# Mutations in a minibinder against ArsN2

A histidine sits on a helix of ArsN2, an arsenic resistance N-acetyltransferase from Niveibacterium, with arginines on one side and small alanines on the other. A 63-residue minibinder was modelled against this surface. All structures were computed, and changes in binding reflect a structure prediction model's assessment of each interface rather than measurement.

Target sequence: MNTLSIRRANAQDWPAVAALLARNKLPRDGAEAHIDDFFVATLDGGIIGIAGTEMRGSVALLRSVSIDAAHQNGGLGSRLVRHVLADAAARGVQDIYLLTTGAADYFPRLGFAVARREDVPTALLASAEFQGACPCSAKLMHRRLGNAQAKPRIADAVNT

Starting binder: MSKLEELRELFLKVADYEYKQFHDEEYYNYARSKIMSAKSVKEMIELIDFFALEDVIEEYLNQ

A model of the two together, with the target as the first chain:
Amino acid sequence: MNTLSIRRANAQDWPAVAALLARNKLPRDGAEAHIDDFFVATLDGGIIGIAGTEMRGSVALLRSVSIDAAHQNGGLGSRLVRHVLADAAARGVQDIYLLTTGAADYFPRLGFAVARREDVPTALLASAEFQGACPCSAKLMHRRLGNAQAKPRIADAVNT
Amino acid sequence: MSKLEELRELFLKVADYEYKQFHDEEYYNYARSKIMSAKSVKEMIELIDFFALEDVIEEYLNQ
């Protein structure tokens, strides 16, 4: 019997998380300091997926979304991100951002929209991802996490 | 049964279905709380986007 589970990460998970990020060629810079805001997917106790946030007040950066190559065909990545987003919302995050180079079509299904790089909250500029860990060609995406009764999806576009 | 209560019943079953697959108690409790708190069909439908439920509802209904 193979038991799949999602749980909050802790400091003892870091070596396995770091190894997974390295195998998938994702940056580890800055992630360890935020490990308590990450979630892991485990199969029979072994870590096969990770996603998490850098929370900075009412804004957060979604980062380190990674699934072991052998398990990428089951929707596990989106389920893991949905759990991370729910946790961020429950803890008062109003707006969440991410940087991506190759997954721009994936994140719209999770409610993200392309945002202008100049609109990034100042609080997020301290992240290693904005300090060089991600390429400057990476696309900024944004999703509001506020009240569930928020505006319809078409109205989620930034008021201009 | 009202449309609101029909949707609430469905979404609670979907939350139970996901919990049995992923065993994430924090997510489950939060999702159930939001589902129980919705006061209109509009609010309940907004939870589909909020939790990104479209694919999981479809999976549940096709089991």

The binder's second helix lay along the target helix bearing R79, R82, H83 and A86. Binder F22 reached the neighbouring strand at L4 and I6, while binder E18 and D55 paired with target arginines. Each mutant was compared with the parent, the best design up to that point. Mutated positions always belong to the binder, and their contact partners to the target.

## D24E

D24, in the loop before helix 2, rested against target I6 and H83 and hydrogen-bonded to the histidine. Glutamate gave a predicted loss, and the mutant could not be placed reliably. Since the charge was unchanged, the extra length was the likely problem.

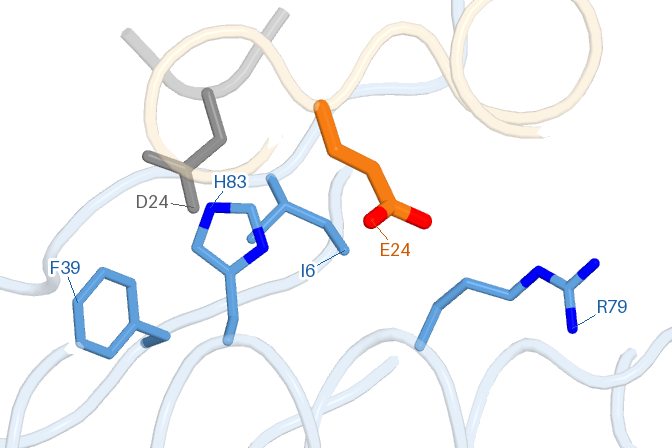
D24E beside target I6, F39, R79 and H83, with the old side chain gray, the new one orange and target residues blue. Here and below, any dashes link polar atoms that lie close in one sampled model; some don't hold up in repeat predictions, and the text doesn't count them.

## F51Y

F51, in helix 3, touched target A86 and hydrogen-bonded through its backbone to R82. With tyrosine the modelled interface deteriorated, leaving no dependable pose. The added hydroxyl may have been hard to accommodate.

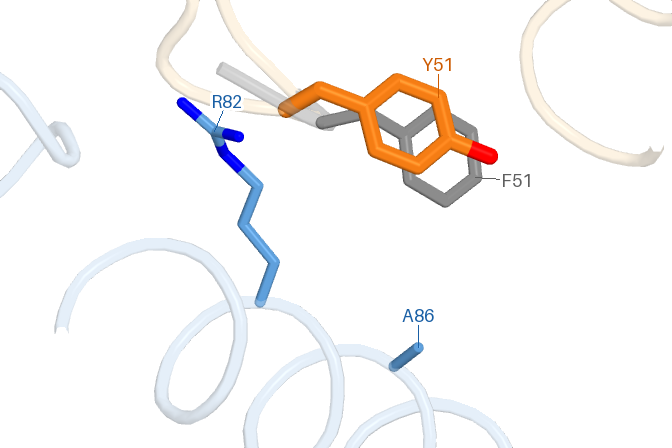
F51Y with target R82 and A86.

## D24S

Serine replaced the aspartate lying against target I6 and H83. Predicted binding was essentially unchanged, and the parent was retained. S24 kept the I6 contact and the hydrogen bond to H83, although binder E18 lost its salt bridge to R82. A short hydrogen-bonding side chain apparently sufficed here, even without charge.

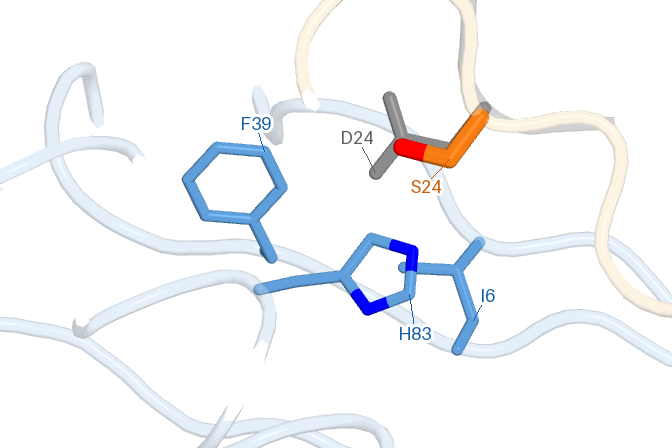
D24S near target I6, F39 and H83.

## K34F

K34, in helix 2, had no persistent contact with the target. Phenylalanine brought a large predicted gain and was carried forward. F34 made no persistent contact either, so the contacts did not explain the result.

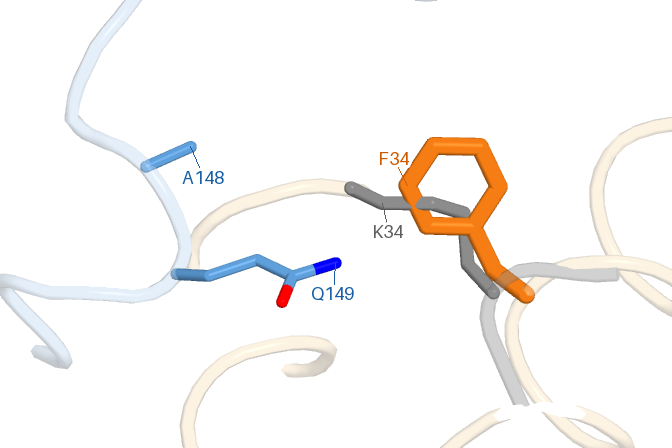
K34F with target A148 and Q149.

## A31F/F51L

A31, in helix 2, had no lasting target partner, whereas F51 met A86 and bonded through its backbone to R82. The modelled interface improved greatly, and both mutations entered the parent.

The binder shifted: Y30 gained a hydrogen bond to target D87, and F34 settled against A86. L51 still touched A86 but lost the R82 bond, F31 remained without a partner, and binder E46 and D49 lost contacts with Q149 and R143, respectively. Helix 2 may have become better seated, but neither mutation could be credited alone.

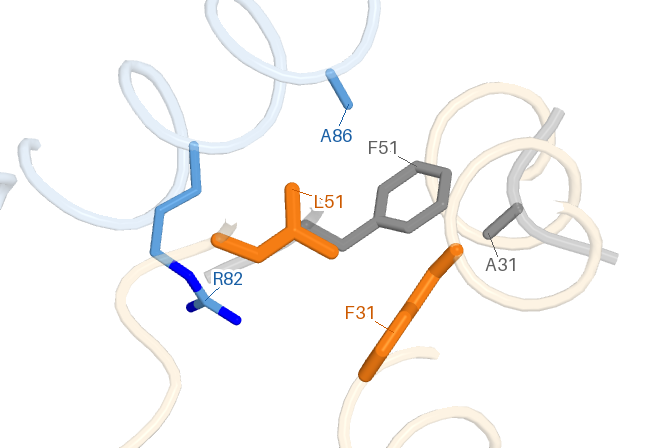
A31F/F51L beside target R82 and A86.

## F50V

F50, in helix 3, lay against target A89, with its backbone hydrogen-bonded to R143. Valine produced a predicted gain and was kept. V50 touched L145 instead, while binder F34 extended onto A89 and A90 and binder E26 gained a hydrogen bond to H83. Removing the ring plausibly made room for F34 on the alanine patch.

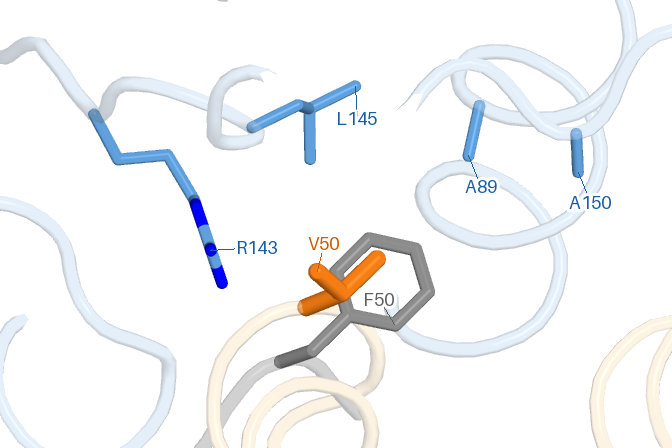
F50V among target A89, R143, L145 and A150.

## E26K

E26, in helix 2, formed a salt bridge with target R8 and hydrogen-bonded to H83, though it also lay near the like-charged D87. Lysine caused a large predicted loss, with no well-defined binding mode. Giving up the carboxylate's interactions probably outweighed any relief of repulsion from D87.

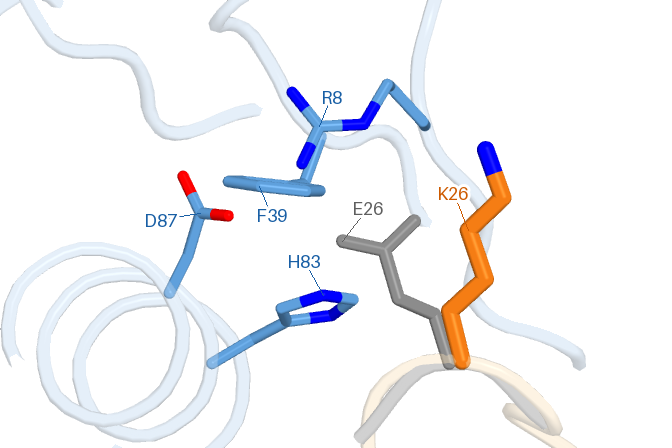
E26K overlaid on the parent's pose, with target R8, F39, H83 and D87.

## D24R

In this parent, D24 had a salt bridge to target R79 as well as its I6 and H83 contacts. The modelled interface deteriorated sharply with arginine, and placement became uncertain. A long cation was probably ill suited to a tight spot beside R79.

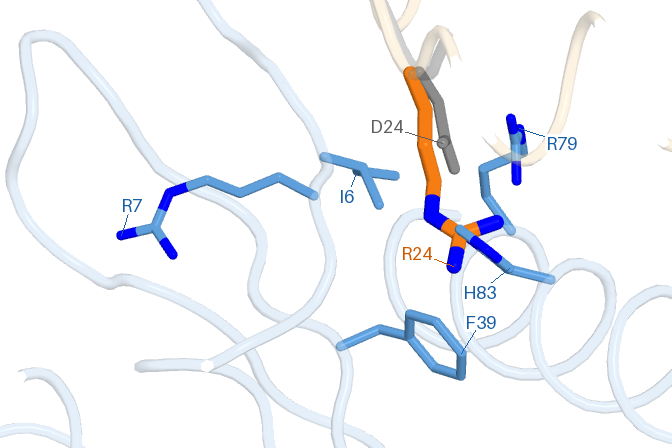
D24R overlaid on the parent's pose, with target I6, R7, F39, R79 and H83.

## E26L

Leucine replaced the glutamate linking target R8 and H83. A large predicted loss followed, and no convincing complex emerged. Leucine could supply neither the salt bridge nor the hydrogen bond, and nonpolar contact apparently did not compensate.

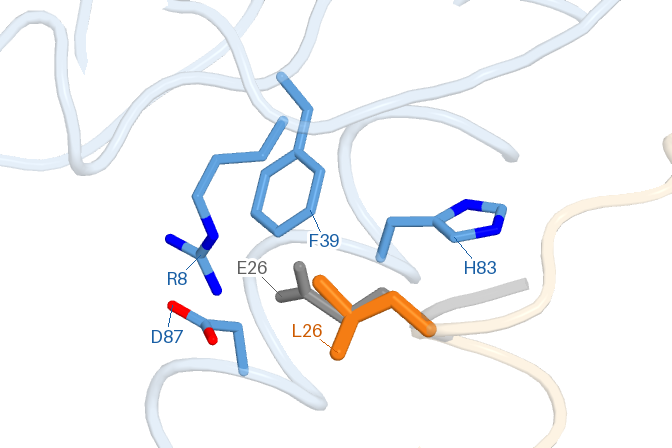
E26L with target R8, F39, H83 and D87.

## Y27T

Y27, in helix 2, spanned target R79, R82, H83 and A86 and hydrogen-bonded to R82. Threonine led to a steep predicted loss and an unresolved pose. It was probably too short to reproduce the tyrosine's coverage or its hydrogen bond, and its branching is also less favorable in helices.

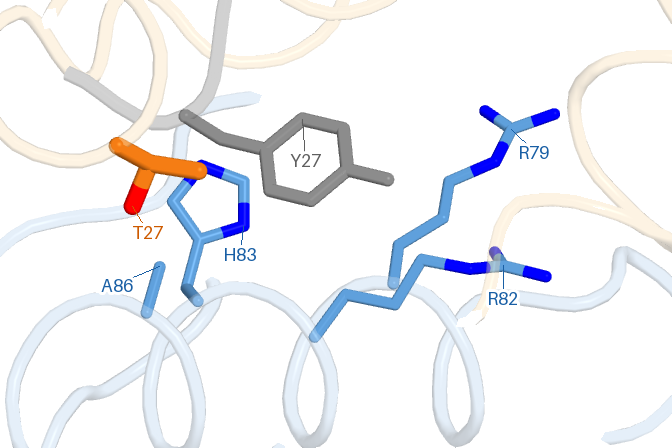
Y27T facing target R79, R82, H83 and A86.

## E26N

Asparagine, shorter and neutral, took the place of the glutamate paired with target R8 and H83. The modelled interface deteriorated severely, and the binder's position was unclear. Together with lysine and leucine, this suggested that the site needed glutamate's charge, reach or both.

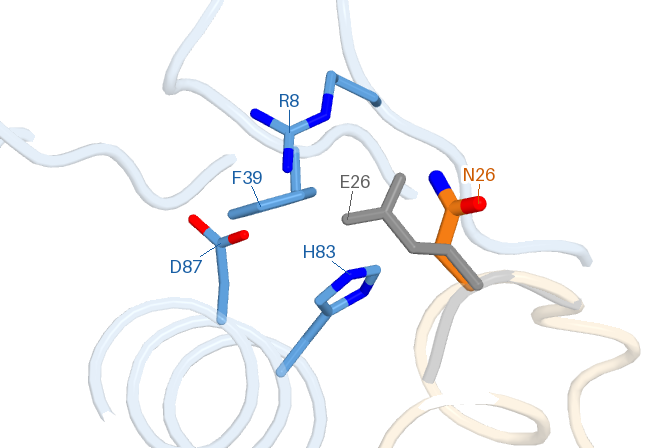
E26N overlaid on the parent's pose, with target R8, F39, H83 and D87.

## V50I/A52Q

V50 touched target L145, and A52, in the loop after helix 3, nestled against R82 and L110. The pair gave a large predicted loss, with no trustworthy placement. Both mutations added bulk, so crowding was plausible, but their effects could not be separated.

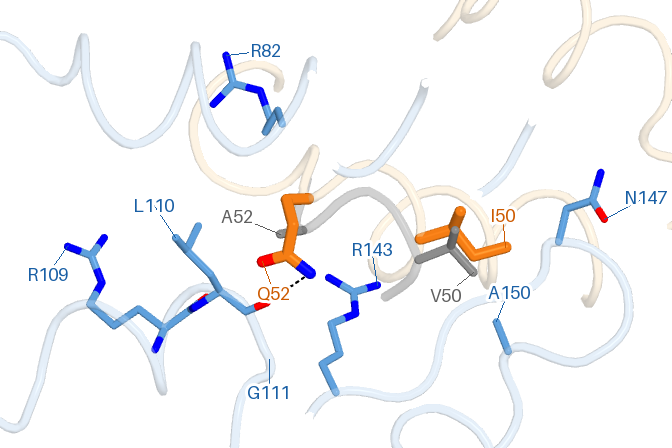
V50I/A52Q near target R82, R109, L110, G111, R143, N147 and A150.

## L51W

L51 rested on target A86. With tryptophan, the modelled interface deteriorated markedly. W51 reached R82, L85 and R143 and formed a backbone hydrogen bond to R82, but the binder moved, and its F22 lost the backbone bond to I6 and the contact with L76. The bulky ring seemed to win local contacts at the expense of the fit elsewhere.

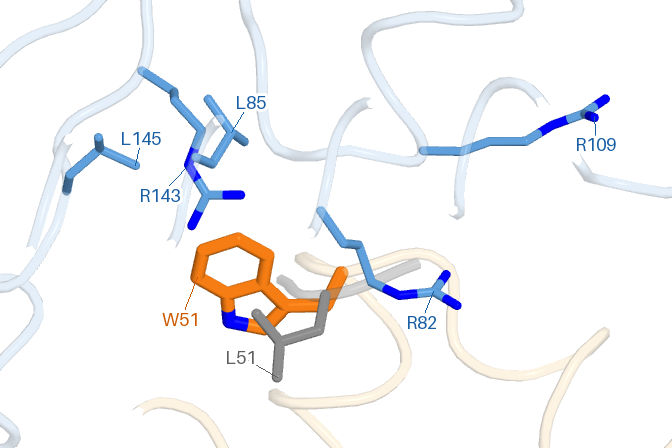
L51W with target R82, L85, R109, R143 and L145, the parent binder superposed on the mutant's pose.

## D24N/Y27F

D24 engaged target I6, R79 and H83, while Y27 lay across the target helix and hydrogen-bonded to R82. The outcome was a large predicted loss. In a shifted pose, N24 kept I6 and H83 but lost R79, and F27 retained only H83 and A86. Binder E18 also lost its R82 salt bridge, and E26 left H83. A weakened hold on the arginines was a likely cause, though neither mutation was tested alone.

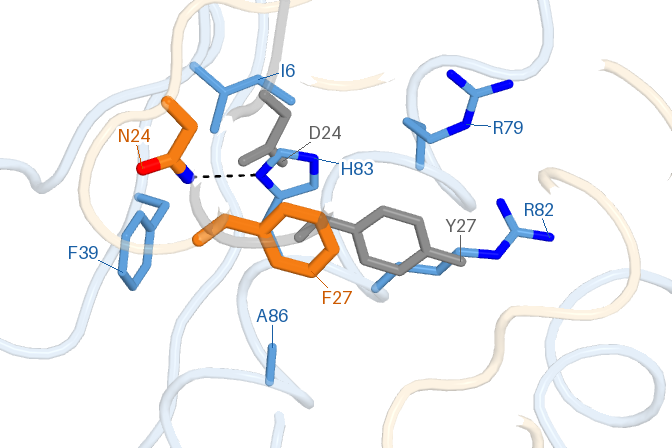
D24N/Y27F with target I6, F39, R79, R82, H83 and A86.

## L51Y

Tyrosine replaced the leucine against target A86. The predicted loss was large, and the model found no reliable arrangement. As with F51Y and L51W, a large ring appeared to fit this position poorly.

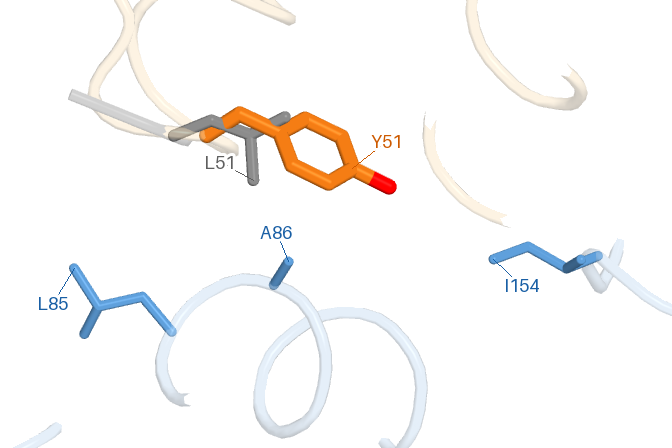
L51Y near target L85, A86 and I154.

## Y30F

Y30, in helix 2, covered target A86, D87 and A90 and hydrogen-bonded to D87. Removing its hydroxyl made the modelled interface deteriorate substantially. F30 touched the same residues without that bond, and the hydrogen bonds from binder E26 to H83 and binder Y27 to R82 also disappeared. The hydroxyl may have held helix 2 in register.

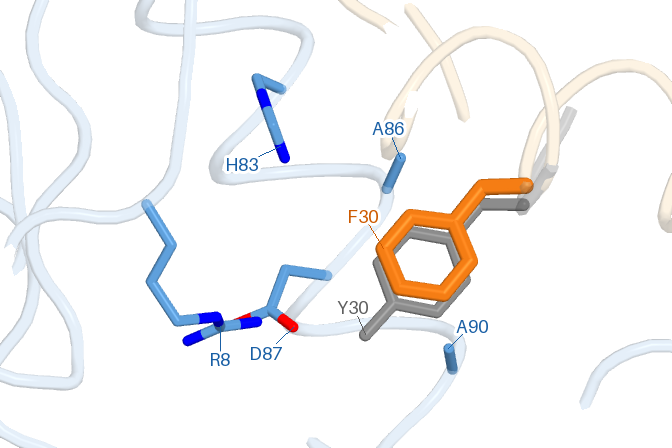
Y30F beside target R8, H83, A86, D87 and A90.

## F34S

F34 lay over target A86, A89 and A90. Serine incurred a heavy predicted loss and left the pose in doubt. A small polar side chain presumably could not cover this nonpolar patch.

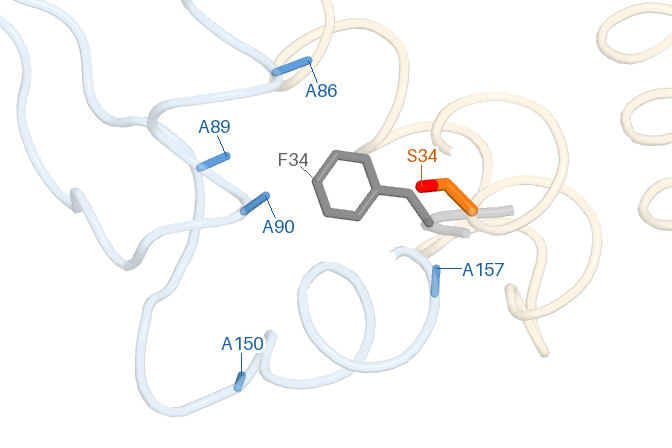
F34S with target A86, A89, A90, A150 and A157.

## The final design and the target's preferences

The best design was A31F/K34F/F50V/F51L, with a confidently modelled interface and a large predicted gain over the start.

Final binder: MSKLEELRELFLKVADYEYKQFHDEEYYNYFRSFIMSAKSVKEMIELIDVLALEDVIEEYLNQ

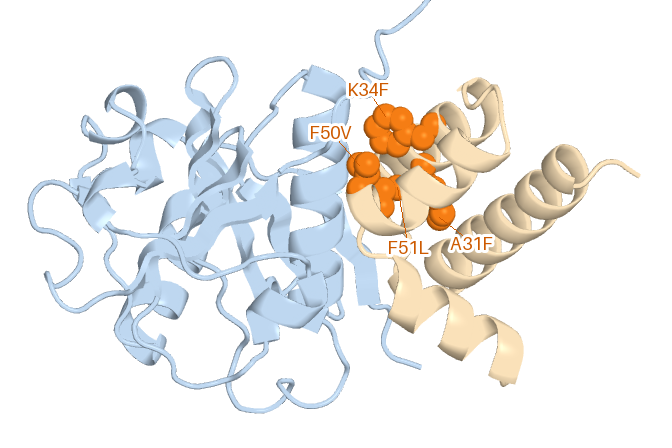
The final complex, with the target pale blue, the binder pale orange and side chains differing from the start as orange spheres.

The predictions favored a binder helix running along the target's, with glutamate at binder position 26 for R8 and H83, tyrosines at 27 and 30 for R82 and D87, and phenylalanine at 34 over the alanines. Binder position 24 suited a short hydrogen-bonding residue: aspartate or, in the starting design, serine. Binder F22 against the target strand, and E18, D49 and D55 paired with arginines, completed the modelled interface but were never varied.

Compact nonpolar residues were favored at binder positions 50 and 51, although leucine at 51 was introduced only together with F31. The predictions argued against long side chains at 24, tyrosine or tryptophan at 51, enlarging 50 and 52 together, shrinking 27 or 34, and removing the carboxylate at 26 or the hydroxyl at 30.